# Substitutions in an antibody Fv directed at a Methylococcales carrier domain-containing protein

The target, a carrier domain-containing protein from Methylococcales: MDMNKFAKDLLQQALHLDTDITSFNSATPLLGNLAELDSIGVVNVITLIEEQLDCTIEDDEINAEVFETFGSLVNFIQSKQSGYS

The starting Fv, with its heavy chain (HC) and light chain (LC) each numbered sequentially: VH: DVQLQESGPSLVKPSQTLSLTCSVTGDSVSNKDWSWIRKFPGNRLEYMGFVAIEGETHYNPSLKSRISITRDTSKNQYYLDLNSVTTEDTATYYCANGDYRYWGQGTLVTVSA VL: DIVLTQSPATLSVTPGNSVSLSCRASQSVKTNLHWYQQKSHESPRLLIKYASQSVSGIPSRFSGSGSGTDFTLSINSVETEDFGMYFCQQRLYDPITFGGGTKLEIK

Computed backbone of the complex, before any changes:
């Protein structure tokens, strides 16, 4: 599974993005730079990760570092996928 | 606005390599994910593969041994190479970005002896 | 591969009437199901993303619903420019796959 493609789809779906997300790379800033990623947006992203990977994410796993860049989000999702498989 | 245009031969002989070019305007080819899709006679669409913004490639397993997607930032183009074609590869070929929002007009390629 | 089965294969409608197009997946694709229109001699156009999300520039008469394996594209008050092919696409599982299409034609 290509985790970059998965994460782009996940962000676009969770945040209802109309913009072309295919321009995101690992350095793309998210929190504070993507208006749709507010406190509600963060909850929507986390909920969708849980739904798509059939996993549970605890509150102590969620911090600002997860959402700092697209790359950090991909790494977080990948860590949940590794524990799942 | 981003625009895509396919170019290449309209006729290719069996066993040869089908090579197509997608010319991109309105953005750099290095700034997006880019895909190739084809439509067979009878309206069946098939995803072929893509090249990611970081340069990694992903291919439909049905084409894995025969397909190559590359890009050239200096020409602002990306390419499809499909090896060892047969008449079953006759189709209209489309380039598109990775979320399928921007599509080229398509180019018909016929594989015939 | 995920198989997407579209029905009906052809749908004849008088302009002004409403229609629904079906897409069924061979296994759950959650909500990662997208709808495209393709008119003769044109490239596909994205109509609905993620089962039900609107796409900028697409008339509001187009709407989508469903999740899991069963999805519907609805067109309220079909207009003459709506005739053509309609395809569903899933992007959750590799490889990305498309449905076989529904032809919408004038009755």
């Amino acid at each position: 599974m290509d985790m970059n493609k998965f994460a782009k789809d996940l962000l676009q779906q969770a945040l209802h993005l109309d913009t072309d997300i295919t321009s995101f790379n690992s350095a793309t800033p998210l929190l504070g730079n993507l208006a749709e990623l507010d406190s509600i947006g963060v909850v929507n992203v986390i909920t969708l990760i849980e739904e798509q990977l059939d996993c549970t994410i605890e509150d102590d796993e969620i911090n600002a570092e997860v959402f700092e860049t697209f790359g950090s989000l991909v790494n977080f999702i990948q860590s949940k996928q590794s524990g799942y498989s | 606005d981003v625009q895509l245009q396919e170019s290449g031969p309209s006729l290719v002989k069996p066993s040869q390599t089908l090579s197509l070019t997608c010319s991109v305007t309105g953005d750099s080819v290095s700034n997006k994910d880019w895909s190739w899709i084809r439509k067979f006679p009878g309206n069946r669409l098939e995803y072929m593969g893509f090249v990611a913004i970081e340069g990694e490639t992903h291919y439909n397993p049905s084409l894995k041994s025969r397909i190559s997607i590359t890009r050239d930032t200096s020409k602002n183009q990306y390419y499809l190479d499909l090896n060892s074609v047969t008449t079953e590869d006759t189709a209209t070929y489309y380039c598109a970005n990775g979320d399928y929002r921007y599509w080229g007009q398509g180019t018909l390629v016929t594989v015939s002896a | 591969d995920i198989v997407l089965t579209q029905s009906p294969a052809t749908l004849s409608v008088t302009p002004g009437n409403s229609v629904s197009l079906s897409c069924r997946a061979s296994q759950s694709v959650k909500t990662n199901l997208h709808w495209y229109q393709q008119k003769s001699h044109e490239s596909p156009r994205l109509l609905i993303k993620y089962a039900s999300q609107s796409v900028s520039g697409i008339p509001s008469r187009f709407s989508g619903s469903g999740s899991g394996t069963d999805f519907t594209l609805s067109i309220n008050s079909v207009e003459t420019e709506d005739f053509g092919m309609y395809f569903c696409q899933q992007r959750l599982y590799d490889p990305i796959t498309f449905g076989g299409g529904t032809k919408l034609e004038i009755k």

Nothing was measured in the laboratory; all structures and effects on binding are a model's predictions.

## The heavy-chain loops and their light-chain neighbours

Under HC K32R, I53V and D99Y with LC Y50F, the interface was predicted to become stronger. In CDR-H3, HC Asp99 had placed its negative charge near target Asp20. Tyrosine removed that pairing, kept a hydrogen bond to target Gln12 and packed against Gln12, Asp20, Ile21 and Thr22. HC Arg32 retained the salt bridge to target Asp20, while HC Val53 only grazed the surface where isoleucine had packed. LC Phe50 gave up the tyrosine's hydrogen bonds but still lay against target Asp9, Gln12 and Gln13. Relief of charge repulsion was a plausible cause, although no substitution was tested alone. This mutant became the running best.

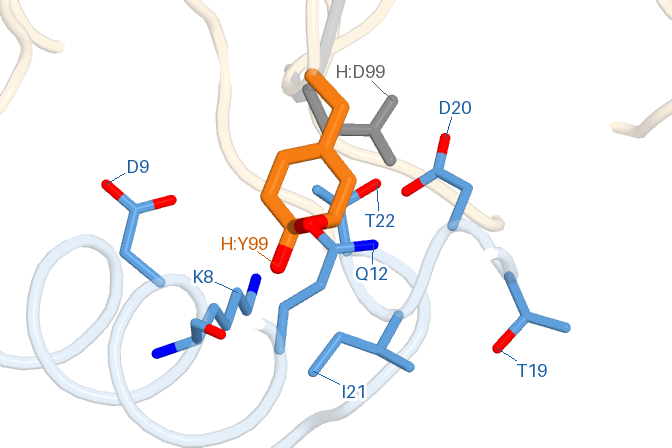
HC D99Y near target Gln12, Asp20, Ile21 and Thr22, with the old side chain in gray, the new in orange and target residues in blue. Each close-up shows one of several predicted models, with close polar atoms joined by dashes; the text counts only contacts that most of the models share.

For this binder, HC D33L and N97H with LC T31S and R91Y were predicted to hinder binding severely. The mutant could not be placed reliably on the target and was discarded. HC Asp33 had formed a salt bridge with target Lys8, and LC Arg91 another with target Asp9, and neither leucine nor tyrosine could supply the missing charge. Hydrogen bonds from HC Asn97 to target Asp20 and from LC Thr31 to target Gln13 were also at risk.

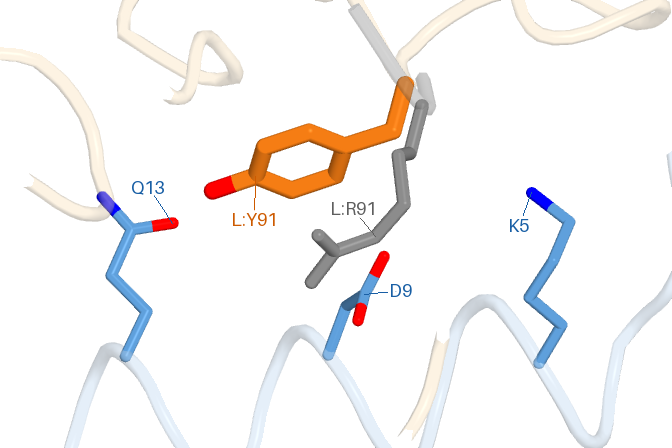
LC R91Y, laid onto the earlier design's pose, with target Lys5, Asp9 and Gln13.

In the mutant carrying HC N31D and D33E, both in CDR-H1, the modelled association was far weaker than in the running best. Again, no dependable pose emerged. Glutamate kept the charge at HC position 33, but its extra methylene may have fitted poorly between target Lys8 and Thr22. Alternatively, the new charge at HC position 31, where asparagine had only brushed target Thr22 and Ser23, may have been unwelcome on this acidic protein.

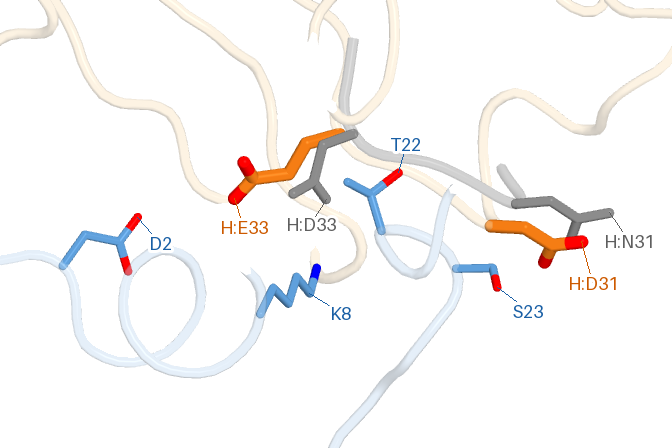
HC D33E and N31D, laid onto the earlier design's pose, with target Lys8, Thr22 and Ser23.

In the HC S30A and G98Q mutant, the computed interaction was greatly weakened. HC position 30 had no stable contact before or after, and HC Gln98 merely skimmed target Lys5 and Thr22, the second of which glycine had also grazed. These contacts did not explain the loss. Glycine may have permitted a CDR-H3 conformation that larger residues disfavor.

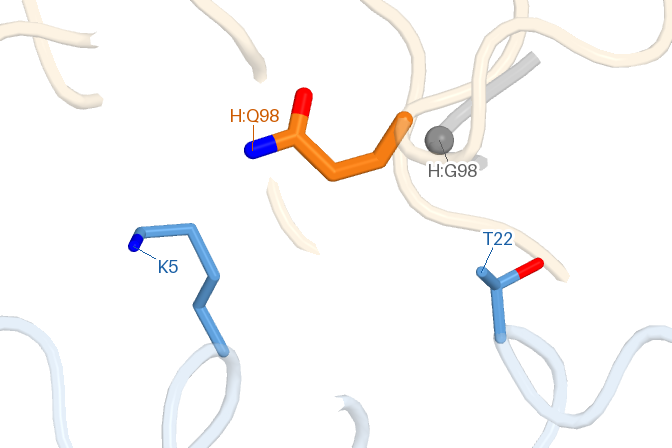
HC G98Q with target Lys5 and Thr22.

## The CDR3 loops and the surrounding contacts

With HC N97G and LC L92F, the predicted interface grew stronger. In CDR-L3, LC Leu92 had packed against target Phe6; the larger aromatic ring kept that contact and also reached target Gln52, in another helix. HC Gly97 abandoned the asparagine's hydrogen bond to target Asp20, which was thus dispensable in this setting. The broader packing may have driven the gain, though the glycine could have contributed. Both substitutions entered the running best.

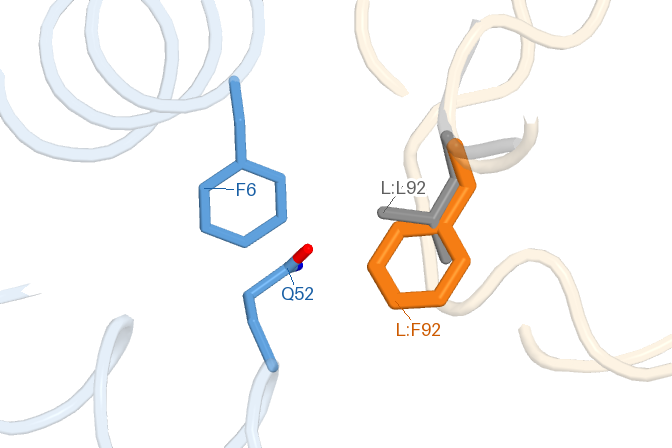
LC L92F with target Phe6 and Gln52.

HC R32Y together with Y102W was expected to hinder binding, and neither was retained. HC Tyr32 still packed against target Asp20, but lacked the arginine's salt bridge and its contact with target Thr22. HC Trp102, like the tyrosine before it, scarcely reached Asp20. HC Tyr99 also lost a hydrogen bond it had been making to the backbone of target Lys8. The result suggested that the exposed carboxylate of Asp20 was better met by a positive charge than by a ring.

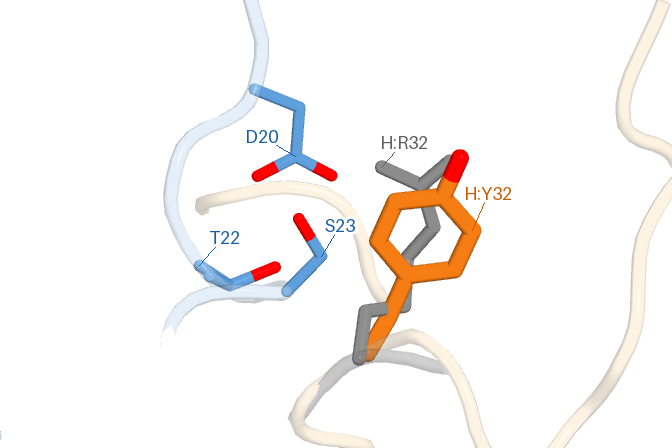
HC R32Y with target Asp20, Thr22 and Ser23.

The LC F50H and Y93F mutant was predicted to bind far more weakly than the running best. Its position on the target remained uncertain. LC Tyr93 had made no lasting contact, which directed suspicion to CDR-L2, where LC Phe50 had covered target Asp9, Gln12 and Gln13. A smaller, more polar imidazole may have covered that helical face less well.

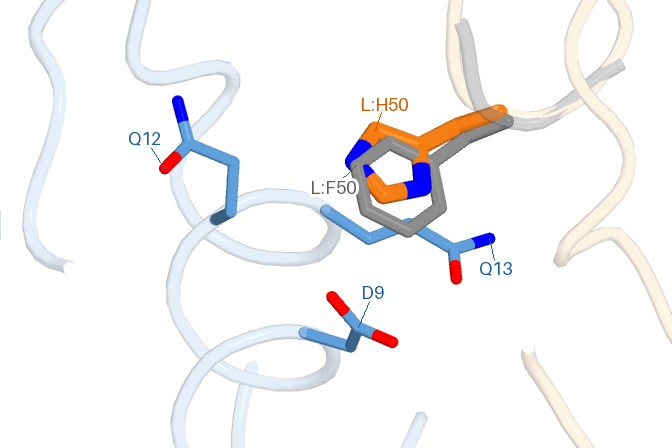
LC F50H, laid onto the earlier design's pose, with target Asp9, Gln12 and Gln13.

In the mutant combining HC H58F, G98M and R101L with LC F92L, the modelled interaction was weakened. In CDR-H2, HC Phe58 packed against target Asp2 but could not form the histidine's hydrogen bond. LC Leu92 kept target Phe6 and lost Gln52. HC Met98 gained packing on target Lys5 and Thr22, while HC Leu101 remained peripheral. Elsewhere, HC Arg32 stopped packing on target Asp20, and HC Tyr99 on target Ile21. The methionine's new contacts apparently did not offset these losses, and the mutant was set aside.

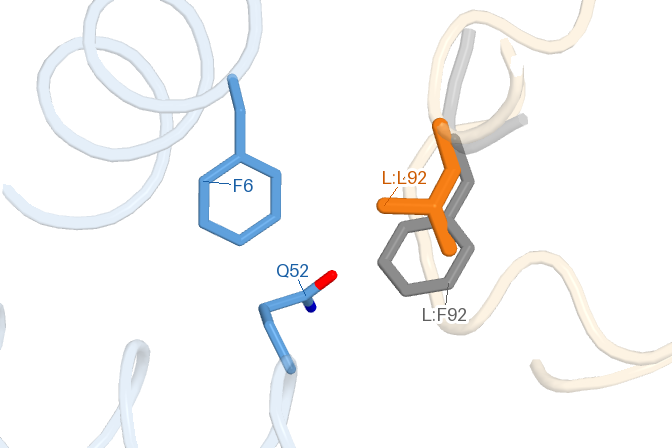
LC F92L with target Phe6 and Gln52.

## The target's first helix and the loop beyond it

Under HC V53S and Y99W, the interface was computed to become weaker, so the running best stood. HC Tyr99 had spanned helix and loop, packing against target Lys8, Asp9, Gln12, Ile21 and Thr22 and hydrogen-bonding to the backbone of the first two. Tryptophan kept only the Thr22 contact, perhaps because its bulkier ring could not occupy the same space. HC Ser53 traded packing on target Ser23 for a hydrogen bond to the Thr22 backbone, and HC Asn31 gained a backbone bond with Ser23, but these did not compensate.

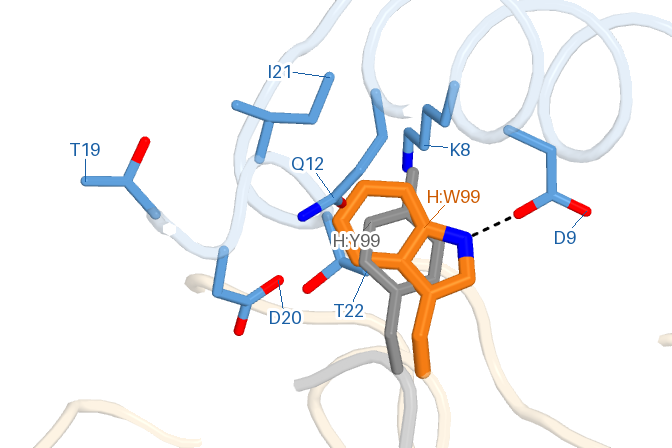
HC Y99W with target Lys8, Asp9, Gln12, Ile21 and Thr22.

For this binder, LC T31I with R91K was predicted to hinder binding greatly. No trustworthy complex was obtained. Isoleucine lacked the hydroxyl with which LC Thr31 could bond to target Gln13. Lysine preserved the charge of LC Arg91, but perhaps not the reach and geometry of its salt bridge with target Asp9. Because these two positions only ever changed together, their contributions could not be separated.

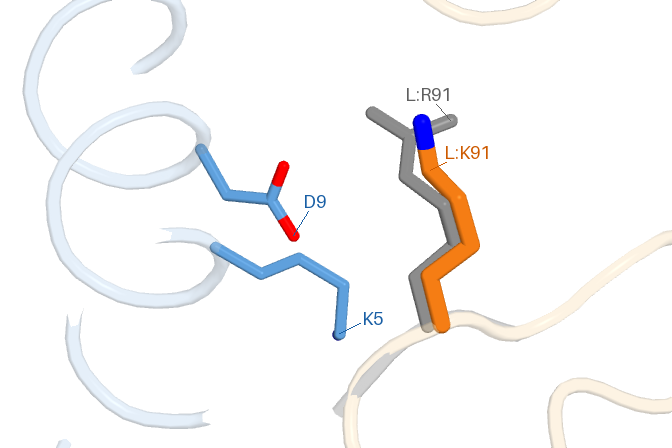
LC R91K with target Lys5 and Asp9.

In the mutant with HC R32Y, D33E and Y99D and LC F50Y, the predicted association was much weaker than in the running best. It yielded no reliable pose. HC Asp99 and LC Tyr50 restored starting residues, the former exchanging a broadly packed ring for a charge that had sat near target Asp20. The other substitutions removed the positive partner of Asp20 and lengthened the partner of target Lys8. Each of those two had already appeared in a poorer mutant, so several causes were possible.

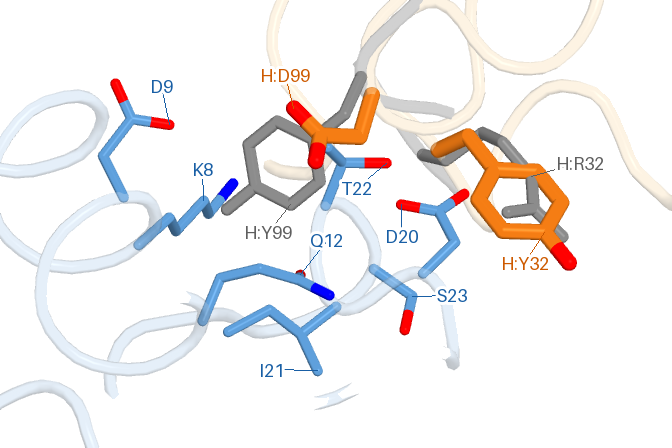
HC Y99D and R32Y, laid onto the earlier design's pose, with target Lys8, Gln12, Asp20 and Thr22.

With HC Y99N and LC F50N, the computed interaction was severely weakened. The binding arrangement could not be established. Both aromatic rings had rested against target Asp9 and Gln12, and a short amide offered much less surface. Since asparagine is neutral, the result suggested that avoiding a negative charge at HC position 99 was not enough, and that one or both rings mattered for packing.

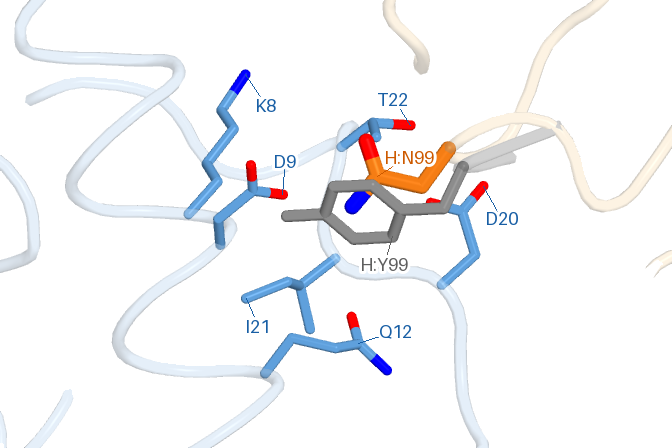
HC Y99N, laid onto the earlier design's pose, with target Lys8, Asp9, Gln12, Ile21 and Thr22.

Under HC R32F, D33N and V53Y with LC V55A, the interface was predicted to become far weaker. This mutant also lacked a credible pose and was not kept. It neutralized both CDR-H1 charges, which had paired with target Asp20 and Lys8. HC Tyr53 added bulk where valine had rested against target Ser23, whereas LC Val55 had made no persistent contact. Loss of the two salt bridges was the simplest interpretation, though crowding could not be excluded.

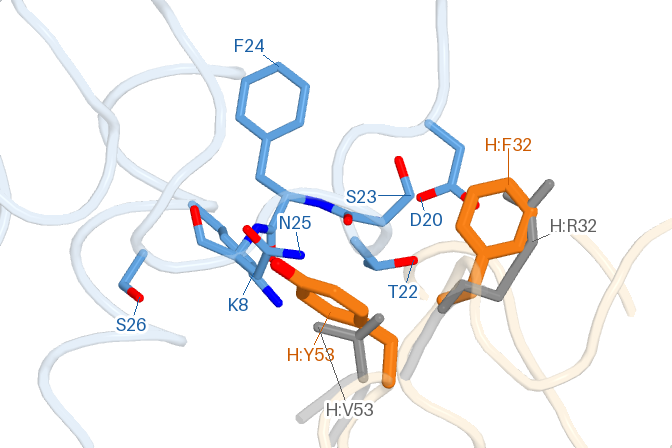
HC V53Y and R32F, laid onto the earlier design's pose, with target Lys8, Asp20, Ser23 and Asn25.

## Positions in and beside the contact loops

HC Y100F with LC A51V was predicted to help binding. Neither position held a stable contact with the target before or after, so direct contacts did not explain the improvement. Each adjoined an interface ring, HC Tyr99 or LC Phe50, and may have adjusted its loop. HC Tyr99 gained packing on target Lys5 while losing its Gln12 packing and its hydrogen bonds to the Lys8 and Asp9 backbone. HC Tyr102 now packed against target Asp20, and LC Thr31 gained a hydrogen bond to target Gln52. The pair was carried forward as the running best.

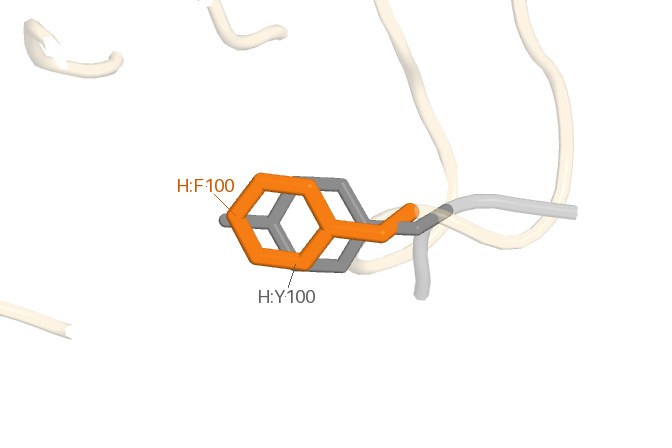
HC Y100F, with no target residue close enough to be drawn.

Combining HC S30A, G98M and R101I with LC F92L was expected to hinder binding strongly. HC Ala30 stayed clear of the target, HC Ile101 packed on target Asp20, and LC Leu92 again lost target Gln52. HC Met98 packed on target Lys5 and Thr22 as HC Tyr99 lost Lys5, suggesting that the two neighbours competed for space. LC Arg91 gained packing on target Asp9, while LC Gln53 lost packing on target Gln13. The size of the decline was not evident from these exchanges, and the mutant was rejected.

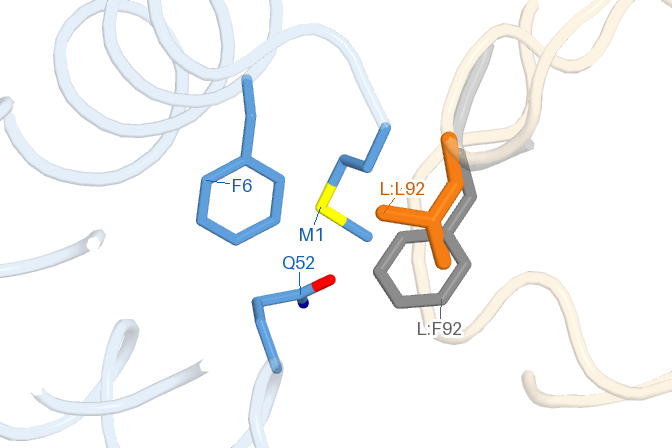
LC F92L with target Met1, Phe6 and Gln52.

## The resulting interface

The best design overall carried HC K32R, I53V, N97G, D99Y and Y100F with LC Y50F, A51V and L92F. Its interface was modelled with confidence, and it was predicted to bind far better than the starting Fv.

Its sequence was: VH: DVQLQESGPSLVKPSQTLSLTCSVTGDSVSNRDWSWIRKFPGNRLEYMGFVAVEGETHYNPSLKSRISITRDTSKNQYYLDLNSVTTEDTATYYCAGGYFRYWGQGTLVTVSA VL: DIVLTQSPATLSVTPGNSVSLSCRASQSVKTNLHWYQQKSHESPRLLIKFVSQSVSGIPSRFSGSGSGTDFTLSINSVETEDFGMYFCQQRFYDPITFGGGTKLEIK

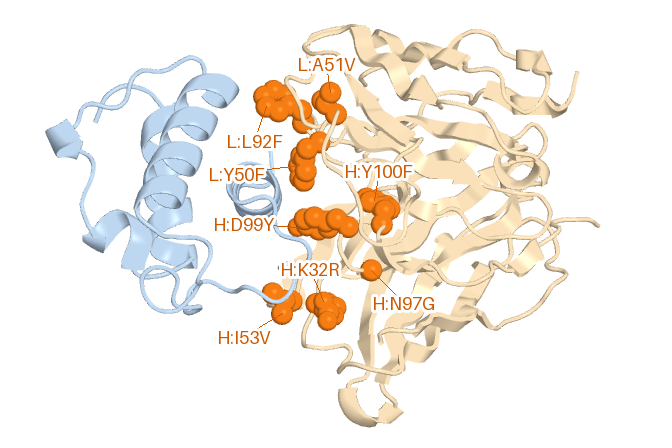
The whole final complex, with the target in pale blue, the binder in pale orange and side chains that differ from the start as orange spheres.

The predictions favored a binder that paired with the target's charges: HC Arg32 with target Asp20, HC Asp33 with target Lys8, and LC Arg91 with target Asp9. They also favored aromatic packing, with HC Tyr99 between the first helix and target Thr22, LC Phe50 over target Asp9, Gln12 and Gln13, and LC Phe92 across target Phe6 and Gln52. HC His58 and LC Thr31 supplied hydrogen bonds to target Asp2 and Gln13, respectively. Unvaried residues completed the surface, including LC Lys30 and Asp94, which paired with target Asp54 and Lys5.

Because substitutions always came in groups, the lessons for single positions remained inferences. The predictions argued against a negative charge beside target Asp20, a side chain in place of HC Gly98, tryptophan at HC position 99, and small polar residues in place of the interface rings. They likewise favored leaving HC Asp33 and LC Arg91 untouched, since even mutants that conserved those charges lost a reliable pose.